Q: What surface does the antibody cover on this ArsR family transcriptional regulator from Bacteroidota?

A: A largely helical patch rich in acidic side chains, with adjoining loops and strands. The structures and binding effects here are computed estimates that would need checking by experiment.

Q: The target sequence is: MELLEVIKSLSNETRLNILKWLKDPYAHFPKEELSEEALELGVCVSDIAKKAGMSVPTVSDYLKTMAVANILIATRRGQWTYYKRNEQLLQELAMHIKNVL

The starting antibody Fv is: VH: QVQLVQSGGEVKKPGASVKVSCKASGYTLTNSSVSWVRQAPGQGLEWMGWIVPDNGVAKYAQKVQGRVSMTIDTHTSTANMELRSLRSDDTAVYYCAKKDIKTNLDDPVKGLDVWGQGTTVTVSS VL: DVVMTQSPLSLPVTLGQPASISCRSSQSLVSRAGVTFLSWFQQRPGQSPRRLIYKLSNRDSGVPDRFSGSGSGTDFTLKISRVEAEDVGVYYCMQTRQLPFTFGGGTKVEIK

Co-folded model of the target and the binder:
Amino acid sequence: MELLEVIKSLSNETRLNILKWLKDPYAHFPKEELSEEALELGVCVSDIAKKAGMSVPTVSDYLKTMAVANILIATRRGQWTYYKRNEQLLQELAMHIKNVL
Amino acid sequence: QVQLVQSGGEVKKPGASVKVSCKASGYTLTNSSVSWVRQAPGQGLEWMGWIVPDNGVAKYAQKVQGRVSMTIDTHTSTANMELRSLRSDDTAVYYCAKKDIKTNLDDPVKGLDVWGQGTTVTVSS
Amino acid sequence: DVVMTQSPLSLPVTLGQPASISCRSSQSLVSRAGVTFLSWFQQRPGQSPRRLIYKLSNRDSGVPDRFSGSGSGTDFTLKISRVEAEDVGVYYCMQTRQLPFTFGGGTKVEIK
Repeated sequence: MELLEVIKSLSNETRLNILKWLKDPYAHFPKEELSEEALELGVCVSDIAKKAGMSVPTVSDYLKTMAVANILIATRRGQWTYYKRNEQLLQELAMHIKNVL
Repeated sequence: QVQLVQSGGEVKKPGASVKVSCKASGYTLTNSSVSWVRQAPGQGLEWMGWIVPDNGVAKYAQKVQGRVSMTIDTHTSTANMELRSLRSDDTAVYYCAKKDIKTNLDDPVKGLDVWGQGTTVTVSS
Repeated sequence: DVVMTQSPLSLPVTLGQPASISCRSSQSLVSRAGVTFLSWFQQRPGQSPRRLIYKLSNRDSGVPDRFSGSGSGTDFTLKISRVEAEDVGVYYCMQTRQLPFTFGGGTKVEIK
């Protein structure tokens, strides 16, 4: 885990909100736009941008920053890119904060 | 070999509660969703809800909303479903089923579909 | 809720002959990514259900190739090309396009 890169990528209100929404997509996104895919792949960029009230390019940059830090996992299917939380890394971060820092 | 082993059958009175356990053998539940499905005698399958182990988020069918709780203990690889305020029409075989949600780039849905053996719950006065 | 309607309720079949089971959904099961979230399950007498087909037409591991799934966004078919004695049981379609997930009412396959 690259701790400093992880912390830097979380130091943004919008990126923190995205992380919270992706914890339970069925609570934050219209059910008509979700399916079993939300468990498998996560939520596509356009839906995250719509939720954030921001442009797709801006949200895409945020999501790429979080993916480079390994906080999110990106999956591409055709023209669609989906993002979900890297729960293993987030669990490691929580344990690191508790036990080391 | 992957298996889900459920707790034994139970006979309950109306108004009581029942807790059905579902223990994974041969793997952990850390990257799996667990669904609960029931089947009344002579009837079809009814989806009751699911739970994701990573953060304990559960979603329930409206028919049982408010009476059901689903949990996963990843340390013991055990999923639990509790149904409260039992009625006679809750008499059914209750199944747990798991699906791996760990993905790969080629086919993220190809994970195993594994079902428990079923637990008979009989609600009678 | 998405309603899943199966037909027929009972399907007597002759060994070695083809069989076909229909399932219809009250709304499209196709996602924006073009994936159809329709599965087929088999429940043999006295046993737990077993998934045969996922995402419309993909057979699960260990499922014989005599089983095939096809369909459109709302109309689906499970075919058994040559029925065998072990194919007796009840077959269910299930949608996972949106919560709550729902099953069809079932089709009982039996040898006549």

Numbering runs sequentially along each chain. In the first round, is light R32H an upgrade over the starting design?

A: No, it's a predicted downgrade. Light R32, in CDR-L1, forms a salt bridge with target D47 and rests against target W80. With histidine, no binding pose can be trusted. A shorter, mostly neutral side chain probably cannot replace arginine's reach and charge.

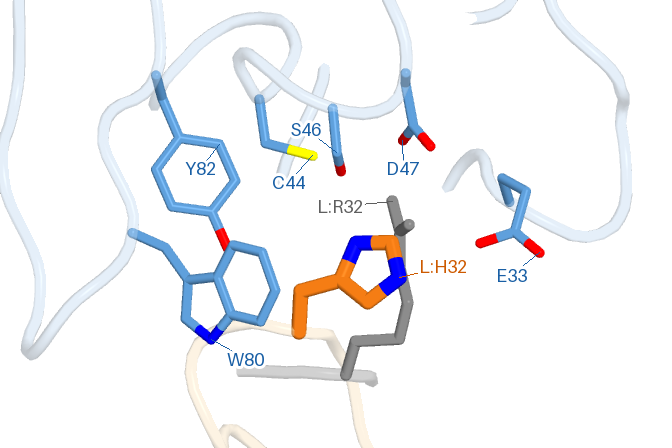
Light R32H is shown near target E33, D47 and W80, with the old side chain gray, the new one orange and target residues blue. Here and below, any dashes link polar atoms that lie close in one sampled model; the description keeps to bonds found in a majority of the models.

Q: Which way does binding move with heavy V34I+D113L?

A: Upward, in the prediction, so this becomes the incumbent. Neither position 34 in CDR-H1 nor 113 in CDR-H3 keeps steady contact with the target, before or after. The contacts don't explain the gain, and neither mutation can be credited alone.

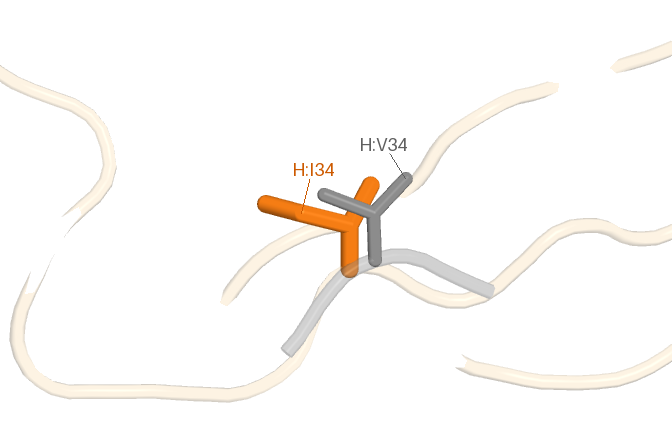
Heavy V34I is shown, with no target residue close enough to draw.

Q: Does heavy K99G leave binding increased, decreased or unchanged?

A: Decreased, by prediction, so the incumbent stays. Heavy K99, in CDR-H3, forms salt bridges with target E36 and E40, while glycine makes no lasting contact. Those glutamates appear to favor a positive partner.

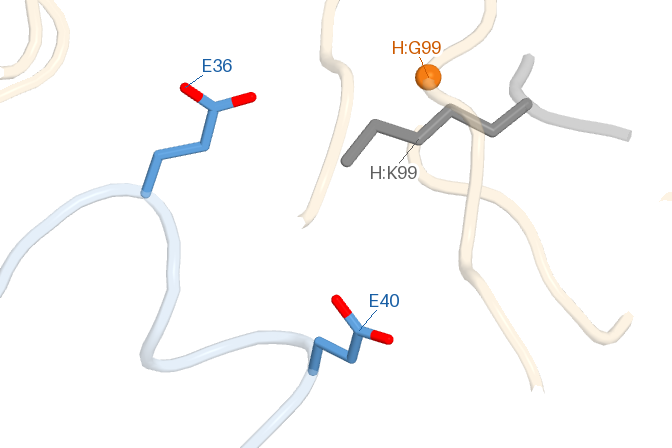
Heavy K99G is shown with target E36 and E40.

Q: Is heavy S33L an upgrade over the incumbent?

A: Yes, it's a predicted upgrade, and it carries forward. Serine and leucine at this CDR-H1 position both touch target L39, but leucine offers more nonpolar surface, a plausible reason for the gain. Heavy T103 also comes into contact with target L41.

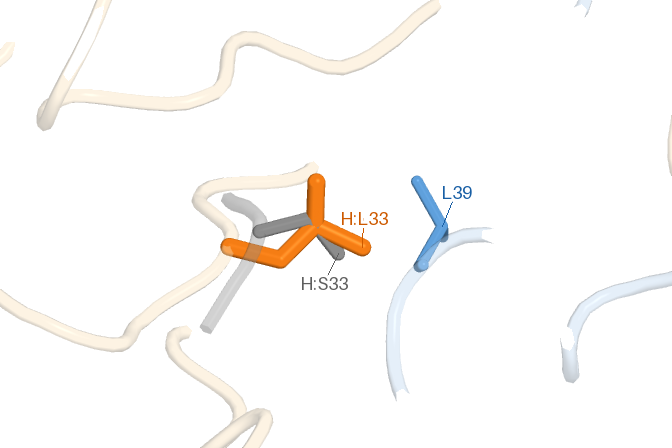
Heavy S33L is shown with target L39.

Q: In which direction does heavy N55E+K99H take binding?

A: Sharply downward in the model, and the pair is dropped. In the incumbent, heavy N55 of CDR-H2 hydrogen-bonds to the backbone of target K23 and to target E87, while heavy K99 pairs with target E36 and E40. The variant has no reliable pose. Glutamate may repel target E87, and histidine largely gives up the positive charge, but their effects can't be separated.

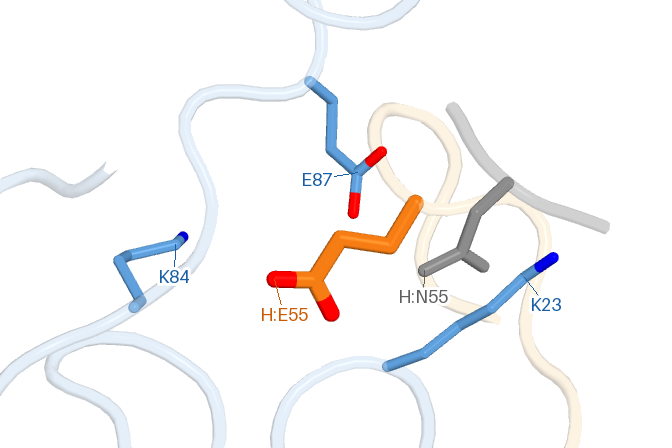
Heavy N55E is shown with target K23, K84 and E87.

Q: How would you classify the effect of heavy I101S?

A: Predicted binding decreases, so isoleucine stays. Heavy I101, in CDR-H3, lies against target E40, and the smaller serine loses steady contact. Heavy T103 also leaves target L41. Light K55 is no longer near the like-charged target R77, but any relief seems too little to offset the lost packing.

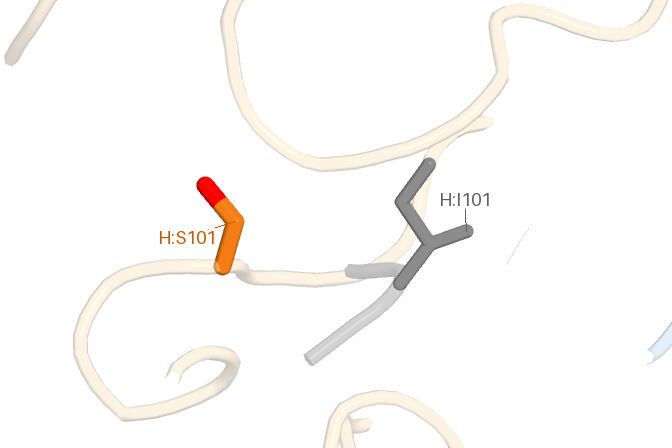
Heavy I101S is shown with the old binder laid onto the new pose and no target residue close enough to draw.

Q: Does heavy K102G improve on the incumbent?

A: No, it's a sideways move in the prediction and isn't kept. This CDR-H3 lysine only grazes target E40. Glycine makes a backbone hydrogen bond to target K84, while heavy T103 loses target L41. These changes may cancel, or may each matter little.

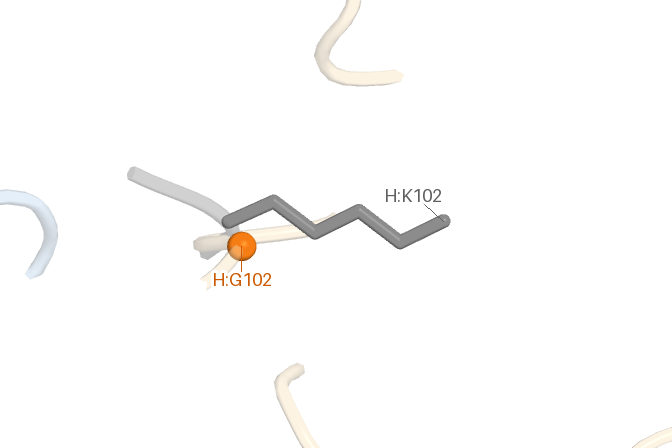
Heavy K102G is shown, with no target residue close enough to draw.

Q: Which way does binding go with heavy N55F+light A33F?

A: Steeply downward, as computed, and neither is kept. Heavy F55 still touches target K23 and E87 but cannot make asparagine's hydrogen bonds, and heavy V57 loses target K23. In CDR-L1, light A33 touches target W80, and phenylalanine extends that to target C44 and Y82. The lost hydrogen bonds are a plausible cause, though crowding by either ring could contribute.

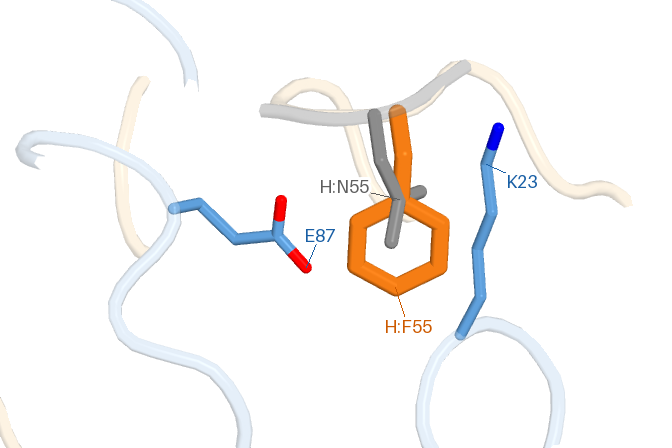
Heavy N55F is shown with target K23 and E87.

Q: Is binding increased, decreased or unchanged by heavy K59P?

A: It's predicted to be greatly decreased, so the incumbent holds. Proline at this CDR-H2 position keeps lysine's contact with target Y26 but loses its salt bridge to target D24, and the pose shifts. Heavy W50 and V109 gain target E36, and heavy P108 gains target E40. Meanwhile heavy N55 loses its hydrogen bond to target E87, and heavy V57 and T103 lose contacts. Both the missing charge and proline's backbone constraint may be responsible.

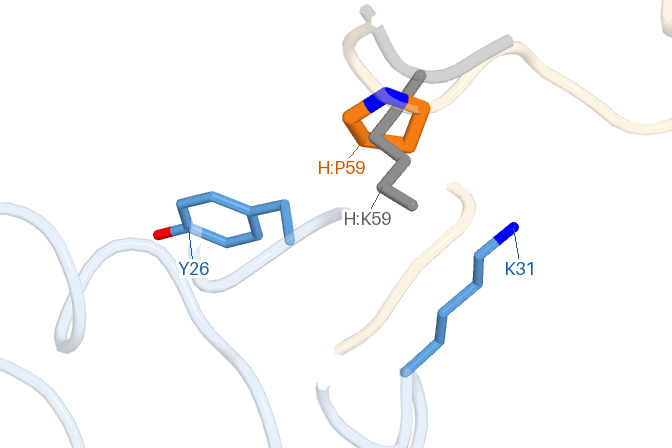
Heavy K59P is shown with target Y26 and K31, the old binder laid onto the new pose.

Q: Is heavy G111R a step up from the incumbent?

A: Yes, the prediction makes it an upgrade and the new incumbent. Neither residue at this CDR-H3 position touches the target steadily, so direct contacts offer no explanation. Positive charge might suit the acidic surface from a distance, but that is conjecture.

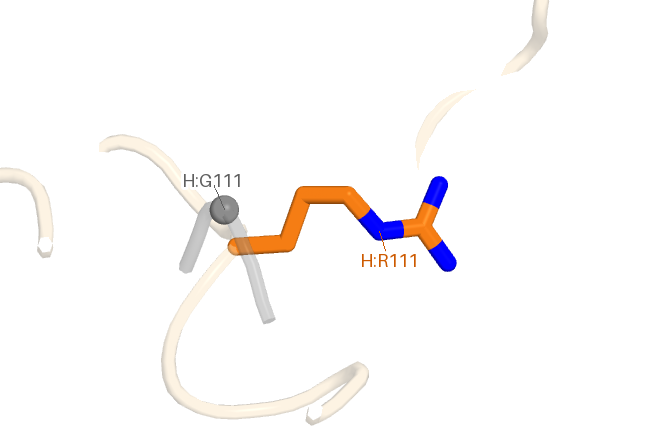
Heavy G111R is shown, with no target residue close enough to draw.

Q: What direction does binding take with light L99D?

A: Far downward, by prediction, so leucine stays. At this CDR-L3 position, both residues touch target Y26. However, heavy K59 loses its salt bridge to target D24, and heavy I101 loses both target L39 and a backbone hydrogen bond to target K84. Light K55 gains a salt bridge to target E40. A carboxylate seems a poor neighbor for the aromatic ring and may unsettle nearby contacts.

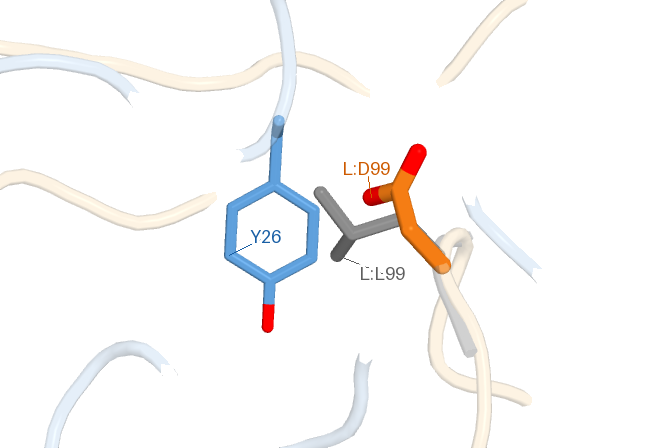
Light L99D is shown with target Y26.

Q: How do you classify heavy D100E+light F37I?

A: Expected binding decreases, and the pair is set aside. Heavy D100, in CDR-H3, just brushes target E40, and glutamate makes no steady contact. Light F37, in CDR-L1, spans target S35, E36 and E37, whereas isoleucine reaches only E37. Light S31 gains a hydrogen bond to target E37, light R32 meets target C44, and light K55 switches its salt bridge from target E37 to E40. Losing the ring's coverage may be the cost, though neither mutation is tested alone.

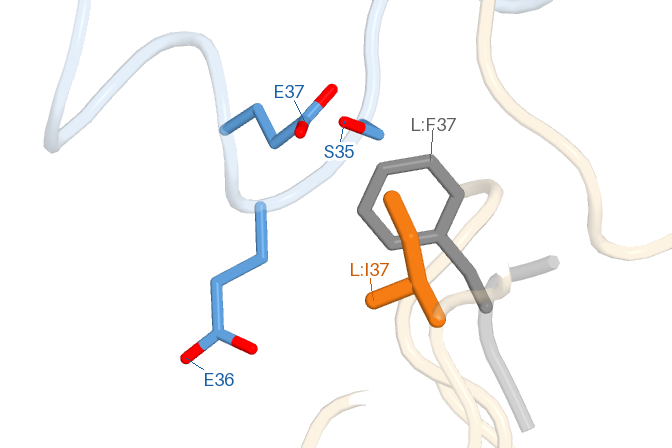
Light F37I is shown with target S35, E36 and E37.

Q: Is light L99F an upgrade?

A: No, it's a predicted sideways move, and the incumbent stands. Phenylalanine sits against target Y26 as leucine does, suggesting that either nonpolar side chain serves.

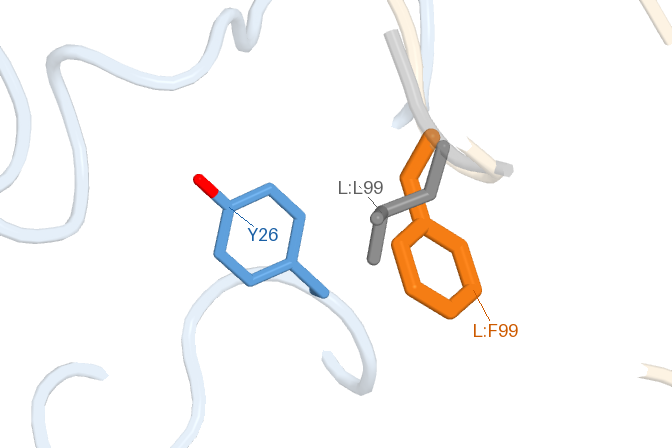
Light L99F is shown with target Y26.

Q: Which way does light L99E move binding?

A: Strongly downward in the model, so it isn't kept. Contact with target Y26 persists, but as with aspartate, heavy K59 loses its salt bridge to target D24 and heavy I101 loses target L39. Since phenylalanine is tolerated and both acids do badly, negative charge looks like the problem, more than size.

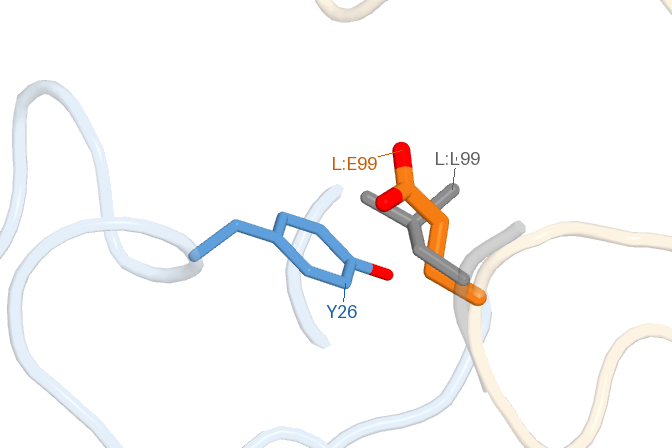
Light L99E is shown with target Y26.

Q: Does heavy L33F+V52I increase binding, decrease it or leave it unchanged?

A: It decreases predicted binding, and the incumbent remains. Heavy F33 keeps leucine's contact with target L39 and adds target E36. In CDR-H2, heavy I52 rests against target L39, which valine hardly reaches. Yet heavy I101 loses target L39 and its backbone hydrogen bond to target K84. Together, the larger side chains may crowd it out.

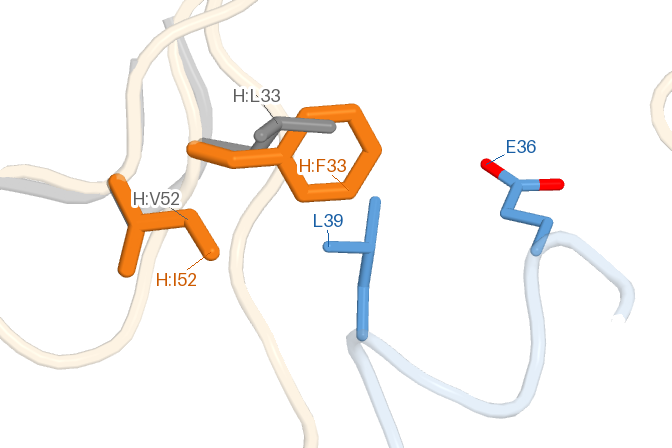
Heavy L33F+V52I is shown with target E36 and L39.

Q: Which design comes out best overall?

A: The one with heavy S33L+V34I+G111R+D113L and the original light chain. It is predicted to bind far better than the start, with a confidently modelled interface.

Its sequence is: VH: QVQLVQSGGEVKKPGASVKVSCKASGYTLTNSLISWVRQAPGQGLEWMGWIVPDNGVAKYAQKVQGRVSMTIDTHTSTANMELRSLRSDDTAVYYCAKKDIKTNLDDPVKRLLVWGQGTTVTVSS VL: DVVMTQSPLSLPVTLGQPASISCRSSQSLVSRAGVTFLSWFQQRPGQSPRRLIYKLSNRDSGVPDRFSGSGSGTDFTLKISRVEAEDVGVYYCMQTRQLPFTFGGGTKVEIK

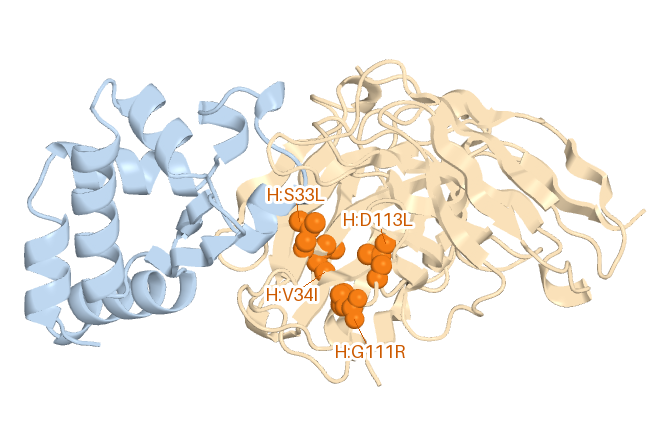
The final complex is shown with the target pale blue, the binder pale orange and side chains that differ from the start as orange spheres.

Q: What does this target want from a binder?

A: The predictions favor positive side chains facing its acidic ones: light R32 at target E33 and D47, heavy K59 at target D24, and heavy K99 at target E36. They favor nonpolar packing from heavy L33 and I101 around target L39, and leucine or phenylalanine at light 99 against target Y26. Light T96 and R97 supply hydrogen bonds along the target's E32 to E36 stretch.

Paired mutations suggest, less firmly, keeping a neutral hydrogen-bonding side chain at heavy 55 and an aromatic ring at light 37, and not enlarging heavy 33 and 52 together. The predictions disfavor acids at light 99, proline at heavy 59, a small polar residue at heavy 101, and removing the positive charge from light 32 or heavy 99.